The target is the putative ribosomal protein YlxQ from an unclassified Candidatus Izimaplasma.

Target sequence: MNKKILNLLGLAYRARKVVLGQEFVLKELARTPNTVVFLASDSGDNIKKKINDKTKIYDFTLITQFTAEEISKAMGKENRRLVLVNDKGFNKKFREYLNS

Starting antibody Fv, numbered sequentially along each chain: VH: QVQLQESGAELMKPGASVKLSCKTSGYDFEYGIMEWLKQRPGHGLEWVGEIIPVIGYTKYNEKFKGRATFTADTSSNMAYMQLSSLTTEDSAIYYCAREIETNYRIFDYWGQGTSVTVSS VL: DIVMTQSPSSLSVSAGEKVTLSCKSSQSLYLSFFGKNTLAWYQQKPGQAPKLLIYGASTRYSGVPDRFTGSGSGTDFTLTISSVQAEDLAVYYCQNNLGDPITFGAGTKLELK

Modelled complex:
């Protein structure tokens, strides 16, 4: 299941359905409902708190079981700790995988 | 070896519907993106749209929206395009193509093309 | 829609000559998210499907001979064939992969004398 989630993230990245970077992710959370957000399990406390505080304001699915290395490798990138997926089709499938 | 094998030529009347198929092998069809293209002499290549089989996502060029329908069967590695309400302007060669794994909507493997002829 | 303009529409050259094909887009094809120009070139020989030559404006696809060189950025792109060979008889298309829909140029037909 974790392998399917990471594979789907890689496909979402290739399809231009992800938002990278803390500033851009936080802006997108305010604009787009029901997104899926990957926050690396090994992130610092400051970003964890910021994202957790946003769960009280906005309706999105937060995925926290993957390290920055796992998230980055899934997209063929480096040093990626925070990724938002803003496509309804991808996000429905992510939620299906998380609930199976 | 990646292969895309399209269905045979179609002779159609105006107003009919046609369903074209594309059988794939040699790559992960389910987690890929399949594209459909139209080519008419004098009009070059047009993007018809795409399907992402794993999520059932479809996107259509507005010129074909409401007339084109994409489906996929991941158990048989088959993609399908149905085009309804045919006119003589739909006479063309139709390609299925897969997306190169490194770049969105760049096509490295193409089917051989299916000729569709619409005449009264 | 992004308009892709190719020139010339056709040309005839002798084997061994250098040719340069032009492709211009109605808007910039640079996509900062990926740090790349969203431009590809295809070769279509008579009776065949198109074949990918160049993507990202300048990256050769696997197996494409060194004589094919893509260059340019923004709105102006070129495909250069440094020494044309008999098998290069084809129509050459440029394509943007930025727009929605993506679009192709009308093609340049290369004929050999």
């Amino acid at each position: 299941m974790n392998k399917k989630i990471l594979n789907l993230l890689g496909l979402a990245y290739r399809a231009r359905k992800v938002v990278l970077g803390q500033e851009f992710v936080l802006k997108e959370l305010a604009r787009t409902p029901n997104t899926v957000v990957f926050l690396a399990s090994d992130s610092g406390d400051n970003i964890k708190k910021k994202i957790n505080d946003k769960t009280k304001i906005y309706d999105f699915t937060l995925i926290t079981q993957f390290t920055a290395e796992e998230i980055s490798k899934a997209m063929g990138k480096e040093n990626r700790r925070l990724v938002l997926v803003n496509d309804k089709g991808f996000n429905k499938k992510f939620r299906e995988y998380l609930n199976s | 070896q990646v292969q895309l094998q399209e269905s045979g030529a179609e002779l159609m009347k105006p107003g009919a519907s046609v369903k074209l198929s594309c059988k794939t092998s040699g790559y992960d069809f389910e987690y890929g993106i399949m594209e459909w293209l139209k080519q008419r002499p004098g009009h070059g290549l047009e993007w018809v749209g795409e399907i992402i089989p794993v999520i059932g996502y479809t996107k259509y060029n507005e010129k074909f929206k409401g007339r084109a329908t994409f489906t996929a069967d991941t158990s048989s590695n088959m993609a399908y395009m149905q085009l309804s309400s045919l006119t003589t302007e739909d006479s063309a060669i139709y390609y299925c193509a897969r997306e190169i794994e490194t770049n969105y909507r760049i096509f490295d493997y193409w089917g051989q093309g299916t000729s569709v002829t619409v005449s009264s | 829609d992004i308009v892709m303009t190719q020139s010339p529409s056709s040309l005839s050259v002798s084997a061994g000559e250098k040719v340069t094909l032009s492709c211009k887009s109605s808007q910039s094809l640079y996509l900062s998210f990926f740090g790349k120009n969203t431009l590809a070139w295809y070769q279509q020989k008579p009776g065949q499907a198109p074949k990918l030559l160049i993507y990202g404006a300048s990256t050769r696809y696997s197996g494409v001979p060194d004589r094919f060189t893509g260059s340019g950025s923004g709105t102006d792109f070129t495909l250069t064939i440094s020494s044309v060979q008999a098998e290069d008889l084809a129509v050459y298309y440029c394509q943007n992969n930025l727009g929605d829909p993506i679009t192709f140029g009308a093609g340049t037909k290369l004929e050999l004398k």

All structures and binding outcomes here are computed predictions, not measurements.

## Step 1: CDR-L3

Light p.Gly99Asn adds a side chain where glycine has no stable contact with the target. The mutant should bind less avidly than the running best, still the starting design, and is dropped.

Light Asn99 only grazes target Arg16. Despite new contacts nearby, heavy Glu99 loses its salt bridge to target Arg14, and heavy Tyr104 leaves target Ala15 and Arg16. The swap probably disturbs the neighbouring CDR-H3.

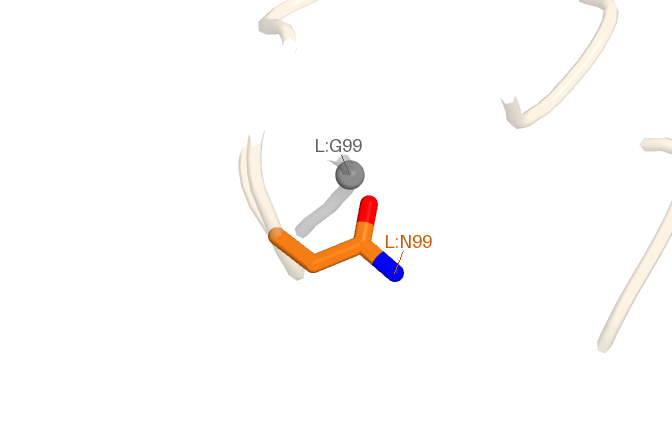
Light p.Gly99Asn, with old side chains gray, new ones orange and target residues blue in the close-ups, though none of the target is near enough to draw here. Dashes in these pictures mark polar contacts in a single prediction; the text follows the consensus of the predictions, so the two can differ.

## Step 2: CDR-H3 and CDR-L1

Heavy p.Glu99Asn replaces the salt-bridge partner of target Arg14. In CDR-L1, light p.Leu31Ala trims a residue resting on target Arg16, and light p.Phe34Tyr adds a hydroxyl to a ring against target Tyr13 and Arg16. Predicted affinity is higher, and this variant becomes the running best.

Light Tyr34 keeps the packing and hydrogen-bonds to target Arg16 and the Arg14 backbone. Heavy Asn99 hardly reaches the target, and light Ala31 loses contact. The original salt bridge appears dispensable, but no single swap can be credited.

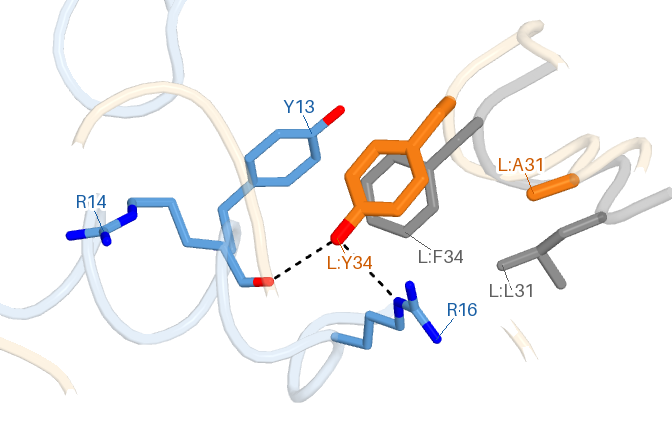
Light p.Phe34Tyr and p.Leu31Ala beside target Tyr13, Arg14 and Arg16.

## Step 3: CDR-L1

Light p.Tyr34Phe removes the hydroxyl from the residue bonded to target Arg14 and Arg16. The modelled grip is about as tight as before, and the running best keeps tyrosine.

Light Phe34 still lies against target Tyr13 and Arg16, without the hydrogen bonds. Those bonds seem to add little, perhaps because water satisfies the same groups, so the earlier gain more likely comes from one or both of the other swaps.

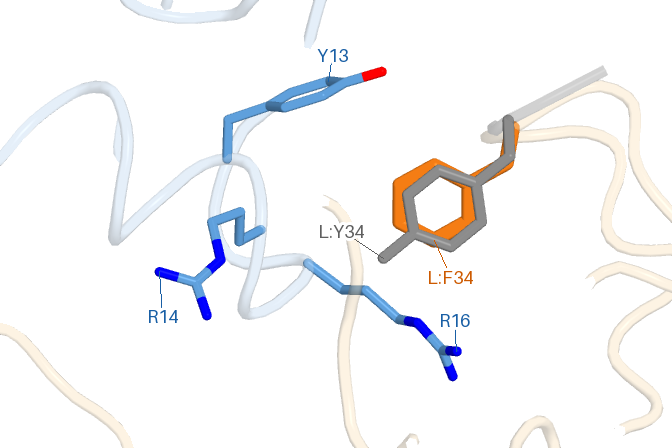
Light p.Tyr34Phe beside target Tyr13, Arg14 and Arg16.

## Step 4: CDR-H2 and CDR-H3

Heavy p.Val54Tyr enlarges a CDR-H2 residue that brushes target Leu8, Leu11, Lys93 and Tyr97. In CDR-H3, heavy p.Glu101Trp replaces a backbone hydrogen-bond partner of target Arg14, and heavy p.Tyr104Glu removes the ring lying across target Arg14, Ala15 and Arg16. The mutant should bind far less avidly and is discarded.

No reliable bound structure emerges. Added bulk and lost aromatic packing are both plausible causes.

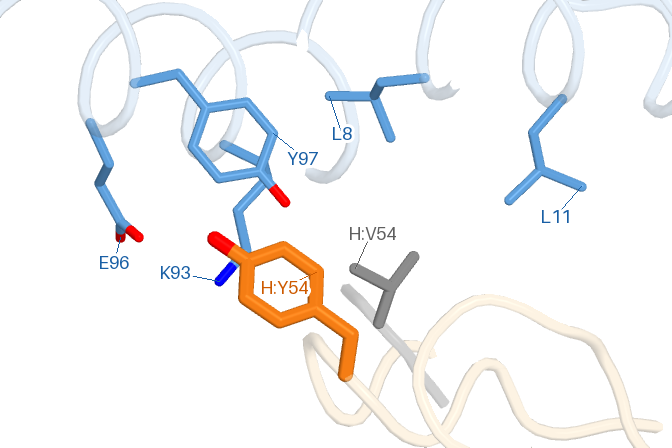
Heavy p.Val54Tyr, overlaid on the earlier pose, with target Leu8, Leu11, Lys93, Glu96 and Tyr97.

## Step 5: CDR-H3

Heavy p.Glu101Ala shortens a residue whose backbone bonds to target Arg14. Predicted affinity is similar, and the running best stands.

Heavy Ala101 makes the same bond. A main-chain contact needs no particular side chain while the loop holds its shape, which probably explains the tolerance.

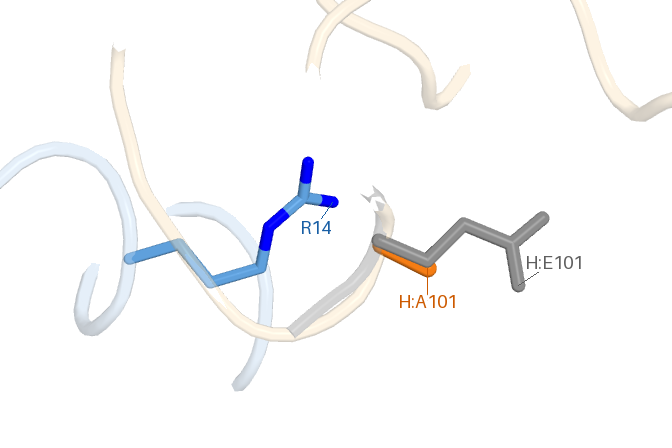
Heavy p.Glu101Ala beside target Arg14.

## Step 6: CDR-H3 and CDR-L3

Heavy p.Tyr104Asn replaces the ring spanning target Arg14 to Arg16, while light p.Leu98Ile alters a residue backbone-bonded to target Arg16. The predicted grip is looser, so neither is kept.

Light Ile98 retains its bond. Heavy Asn104 touches target Arg14 and bonds to its backbone, but covers neither Ala15 nor Arg16. Heavy Arg105 also comes close to target Arg16. Reduced packing and like-charge repulsion may both contribute.

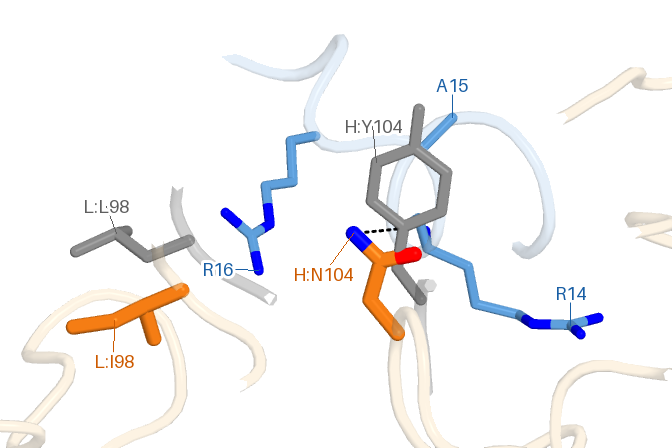
Heavy p.Tyr104Asn and light p.Leu98Ile with target Arg14, Ala15 and Arg16.

## Step 7: CDR-H2, CDR-H3 and CDR-L3

Heavy p.Ile52Thr puts a smaller, polar residue where isoleucine meets target Leu11 and Phe90. Heavy p.Asn103His and light p.Leu98Asp replace residues backbone-bonded to target Arg14 and Arg16, respectively. The mutant should bind less avidly and is set aside.

Light Asp98 forms a salt bridge with target Arg16, and heavy His103 meets target Gly76. However, heavy Thr52 scarcely touches the hydrophobic patch, and heavy Tyr31 loses target Leu8 and Tyr97. These losses may outweigh the new charge pair.

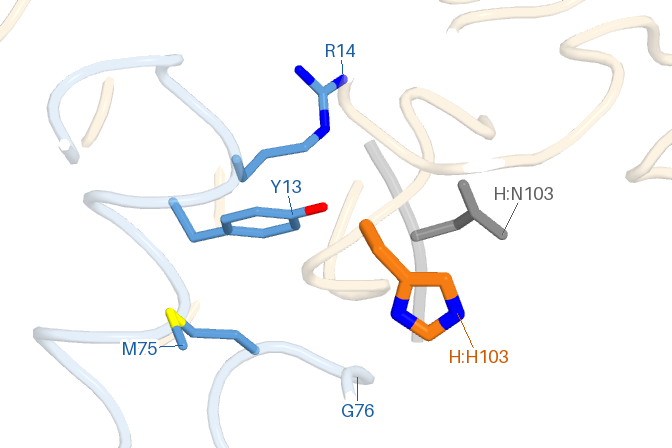
Heavy p.Asn103His, with the old binder overlaid on the new pose, near target Tyr13, Arg14, Met75 and Gly76.

## Step 8: CDR-H2 and CDR-H3

Heavy p.Val54Gln lengthens the CDR-H2 residue skimming target Leu8, Leu11, Lys93 and Tyr97. In CDR-H3, heavy p.Asn99Asp restores a negative charge at the fringe of target Arg14, and heavy p.Ile100Trp enlarges a residue backbone-bonded to that arginine. Predicted affinity is far lower, and the swaps are dropped.

The complex cannot be modelled with confidence, so contacts offer no explanation. Crowding at heavy 54 or 100 is one possibility.

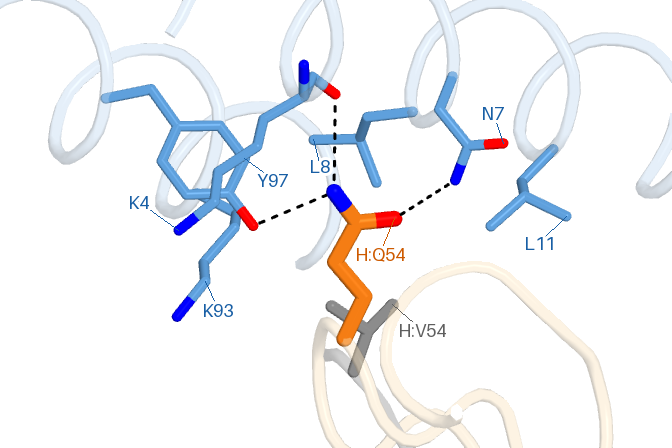
Heavy p.Val54Gln near target Lys4, Asn7, Leu8, Leu11, Lys93 and Tyr97.

## Step 9: CDR-L3

Light p.Asn97Tyr replaces a residue whose backbone bonds to target Arg16. The modelled grip is far looser, and asparagine stays.

Light Tyr97 finds no lasting contact, and the antibody shifts, breaking the bond from heavy Tyr31 to target Tyr97 and pulling heavy Ile55 off target Gly89. Although the original contact uses the backbone, the compact side chain may be what lets the loop present it.

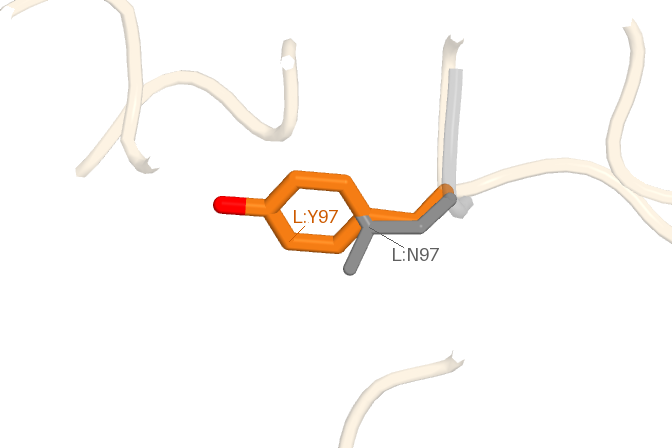
Light p.Asn97Tyr, with the old binder overlaid on the new pose and no target residue near enough to draw.

## Step 10: CDR-H1 and CDR-H2

Heavy p.Tyr31Arg removes a ring that rests on target Asn7 and Leu8 and hydrogen-bonds to target Tyr97. Heavy p.Ile52Thr again shrinks the partner of target Leu11 and Phe90. The mutant should bind far less avidly and is not retained.

Heavy Arg31 holds only target Asn7, and heavy Thr52 only Leu11. The pose moves, and several CDR-H3 contacts with target Arg14 disappear. Weakening both anchors on the helical surface probably unseats the antibody.

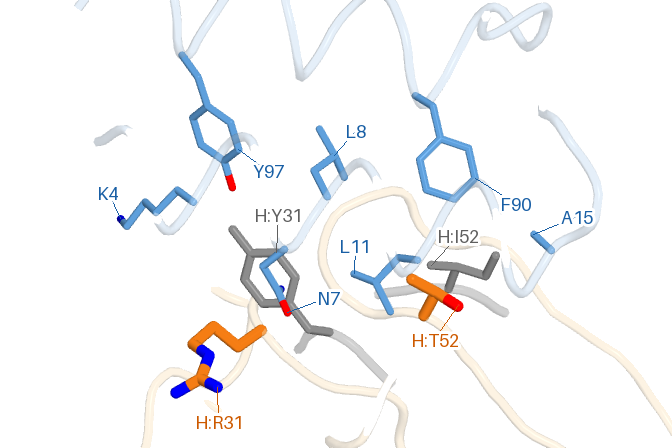
Heavy p.Tyr31Arg and p.Ile52Thr with target residues including Asn7, Leu8, Leu11, Phe90 and Tyr97.

## Step 11: CDR-H2 and CDR-H3

Heavy p.Ile52Pro changes the residue against target Leu11 and Phe90, and heavy p.Tyr104Phe takes the hydroxyl off the ring over target Arg14 to Arg16. Predicted affinity is lower, leaving the running best unchanged.

In a shifted pose, heavy Pro52 keeps only target Leu11 and heavy Phe104 disengages. New salt bridges, heavy Asp28 to target Lys4 and heavy Glu50 to target Arg14, do not appear to compensate. Proline may reshape CDR-H2, so the hydroxyl's own role remains unclear.

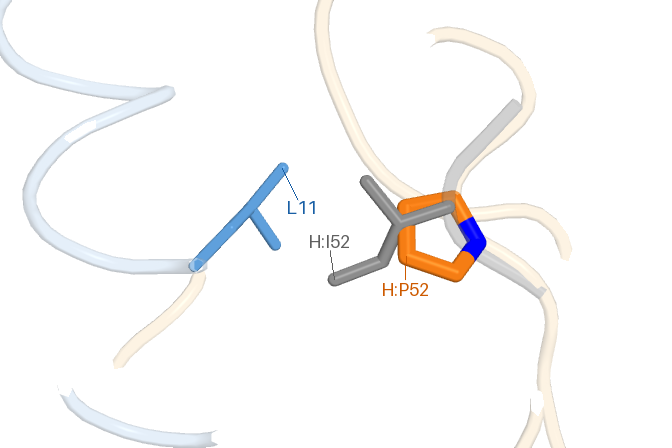
Heavy p.Ile52Pro, with the old binder overlaid on the new pose, beside target Leu11.

## Step 12: CDR-H1, CDR-H3 and CDR-L1

Heavy p.Tyr31Thr removes the ring at target Asn7, Leu8 and Tyr97, and heavy p.Glu101Gln neutralizes a backbone partner of target Arg14. Light p.Tyr34Arg adds a positive charge where tyrosine meets target Tyr13, Arg14 and Arg16. The predicted grip is looser, and none is carried forward.

The pose shifts: heavy Thr31 makes just a backbone bond to target Asn7, heavy Gln101 grazes Arg14, and light Arg34 loses contact. Lost packing and repulsion from the target's arginines are likely contributors.

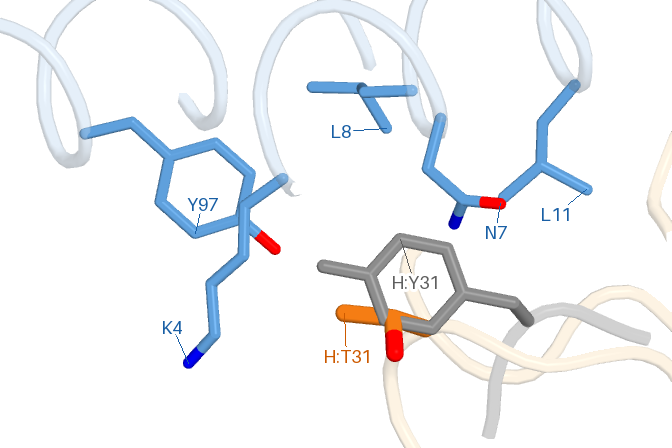
Heavy p.Tyr31Thr near target Lys4, Asn7, Leu8, Leu11 and Tyr97.

## Step 13: CDR-H3

Heavy p.Tyr104Val alone replaces the ring covering target Arg14, Ala15 and Arg16. The mutant should bind less avidly, so tyrosine stays.

Heavy Val104 offers only a backbone bond to target Arg14. Heavy Glu35 and Glu50 form salt bridges with that arginine, but heavy Tyr31 slips off target Asn7 and Leu8. This single swap suggests that heavy Tyr104 helps seat the wider interface.

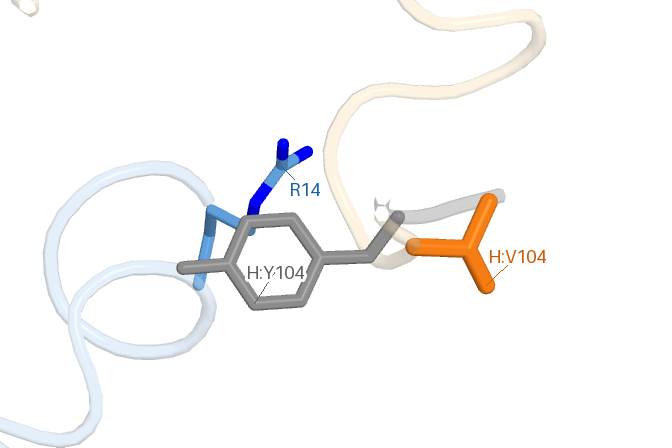
Heavy p.Tyr104Val, with the old binder overlaid on the new pose, beside target Arg14.

## Step 14: CDR-H1, CDR-H2 and CDR-L3

Heavy p.Tyr31His puts a smaller ring at target Asn7, Leu8 and Tyr97. Heavy p.Val54Asn adds polarity near target Leu8 and Leu11, and light p.Leu98Trp enlarges a backbone partner of target Arg16. Predicted affinity is far lower, and the variant is dropped.

There is no dependable pose to interpret. As in steps 4 and 8, a heavy Val54 swap comes with a new tryptophan, so their effects cannot be separated.

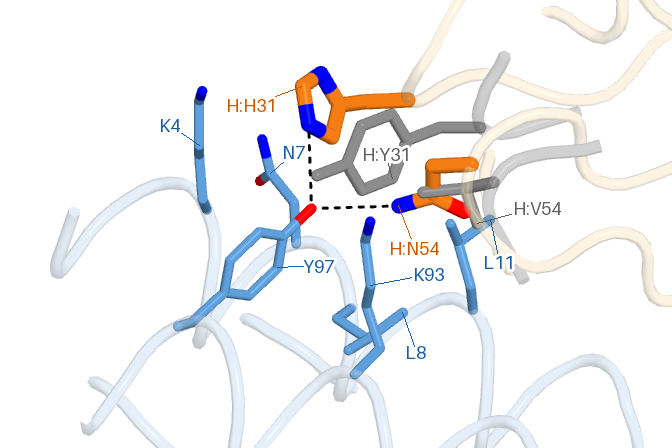
Heavy p.Tyr31His and p.Val54Asn near target Lys4, Asn7, Leu8, Leu11, Lys93 and Tyr97.

## Step 15: CDR-H2

Heavy p.Tyr57Gln replaces a ring that only brushes target Lys17 and Asp87. The modelled grip is tighter, and this variant becomes the running best.

Heavy Gln57 hydrogen-bonds to target Asp87. A flexible amide probably suits that carboxylate better than a loosely placed ring does. Backbone bonding to target Arg14 also changes, with heavy Tyr31 gaining a bond while heavy Ile100 and Asn103 lose theirs.

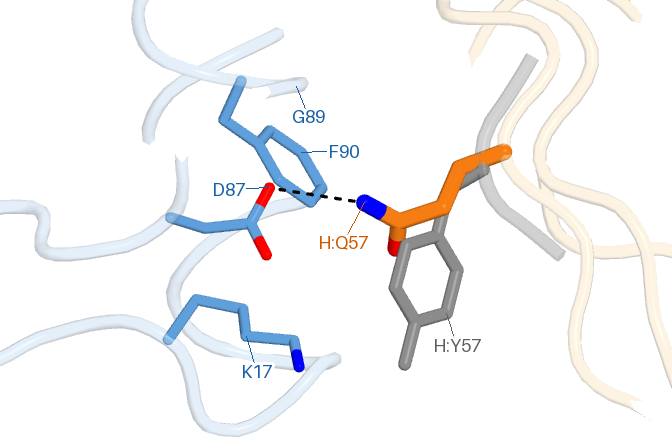
Heavy p.Tyr57Gln with target Lys17, Asp87, Gly89 and Phe90.

## Step 16: CDR-L1

Light p.Ala31Leu restores leucine where alanine makes no lasting contact. Light p.Tyr34Glu replaces the ring that lies on target Arg16 and bonds to it and the Arg14 backbone. The mutant should bind more avidly and takes over as the running best.

Light Leu31 rests on target Arg16, while light Glu34 forms a salt bridge with it. The pair plausibly serves both parts of the arginine, its hydrocarbon stem and its charged tip, though their separate contributions are unresolved.

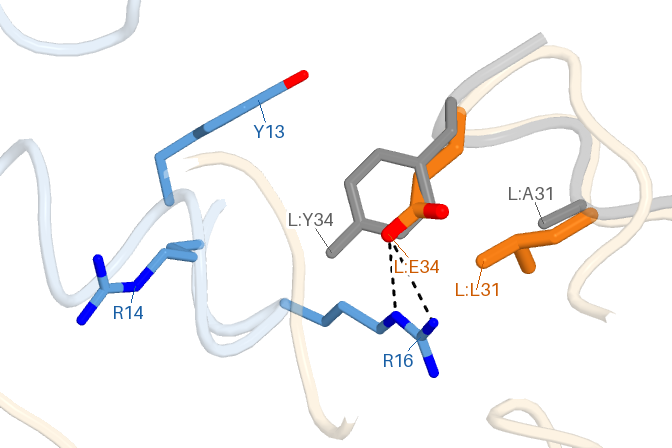
Light p.Tyr34Glu and p.Ala31Leu beside target Tyr13, Arg14 and Arg16.

## Step 17: CDR-L1

Light p.Leu31Val shortens the side chain resting on target Arg16. Predicted affinity is lower, and leucine stays.

Light Val31 no longer holds the target, and other contacts are unchanged. Leucine's reach seems to matter alongside light Glu34, although alanine is tolerated in the different setting of step 2.

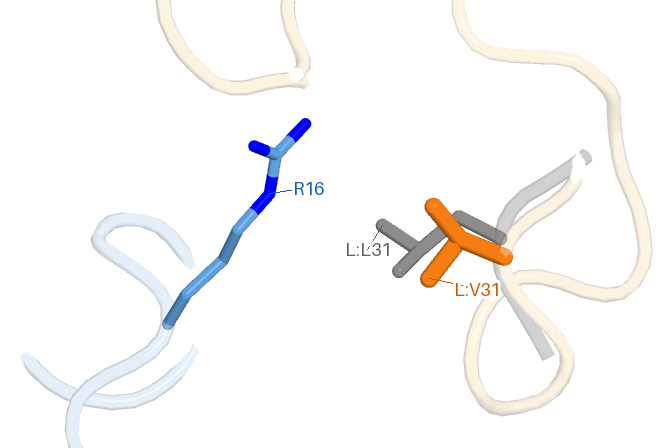
Light p.Leu31Val beside target Arg16.

## Step 18: CDR-H1 and CDR-H3

Heavy p.Tyr31Glu replaces the ring at target Asn7, Leu8 and Tyr97, and heavy p.Tyr104Leu the ring over target Arg14 to Arg16. The predicted grip is far looser, and both are discarded.

Heavy Glu31 bonds to target Asn7 and Arg14 but misses Leu8 and Tyr97, while heavy Leu104 disengages. Light Leu31 and Glu34 both lose target Arg16, which heavy Arg105 now approaches. Removing both tyrosines probably undermines the light chain's hold as well.

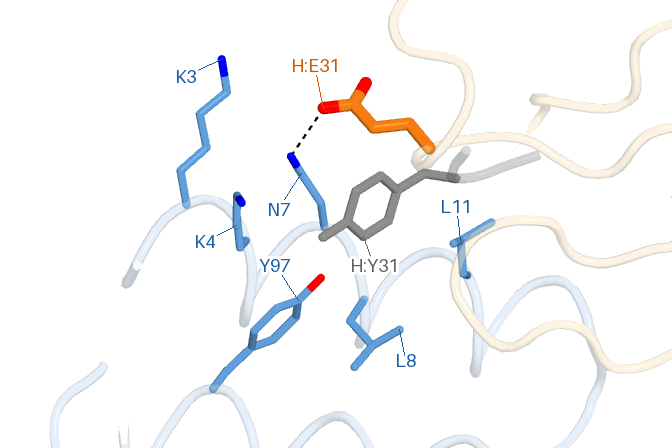
Heavy p.Tyr31Glu near target Lys3, Lys4, Asn7, Leu8, Leu11 and Tyr97.

## The resulting design and the target's preferences

The overall best is the step 16 variant: VH: QVQLQESGAELMKPGASVKLSCKTSGYDFEYGIMEWLKQRPGHGLEWVGEIIPVIGQTKYNEKFKGRATFTADTSSNMAYMQLSSLTTEDSAIYYCARNIETNYRIFDYWGQGTSVTVSS VL: DIVMTQSPSSLSVSAGEKVTLSCKSSQSLYLSFEGKNTLAWYQQKPGQAPKLLIYGASTRYSGVPDRFTGSGSGTDFTLTISSVQAEDLAVYYCQNNLGDPITFGAGTKLELK

It differs from the start by heavy p.Tyr57Gln, heavy p.Glu99Asn and light p.Phe34Glu. It is predicted to bind far more strongly, with a confidently modelled interface.

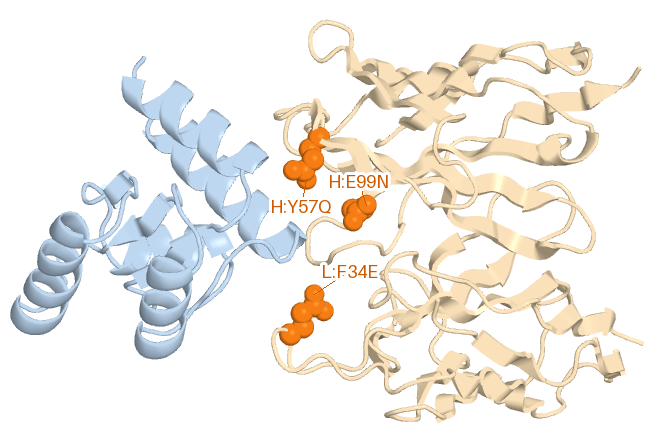
The final complex, with the target pale blue, the binder pale orange and side chains that differ from the start as orange spheres.

On the target's helices, the predictions favor aromatic and hydrophobic cover. Heavy Tyr31 serves target Asn7, Leu8 and Tyr97, while heavy Ile33, Ile52 and Ile55 cover target Leu11, Gly89, Phe90 and Lys93. Nearby, target Asp87 suits a hydrogen-bond donor such as heavy Gln57.

Across target Tyr13 to Val18, they favor packing combined with a well-placed negative charge. Heavy Tyr104 spans target Arg14 to Arg16, and light Phe33 covers target Tyr13, Arg16 and Val18. Target Arg16 also takes a leucine at light 31, an acid at light 34 and a backbone bond from the compact light Asn97. Target Arg14 appears satisfied by packing and a backbone bond from heavy 101, since salt bridges to it bring no evident benefit.

The predictions argue against single swaps that put valine at heavy 104 or light 31, tyrosine at light 97, or asparagine at light 99. On evidence from combined swaps only, they also discourage replacing heavy Tyr31, Ile52 or Val54, adding tryptophan to either CDR3, and bringing positive charge near target Arg16.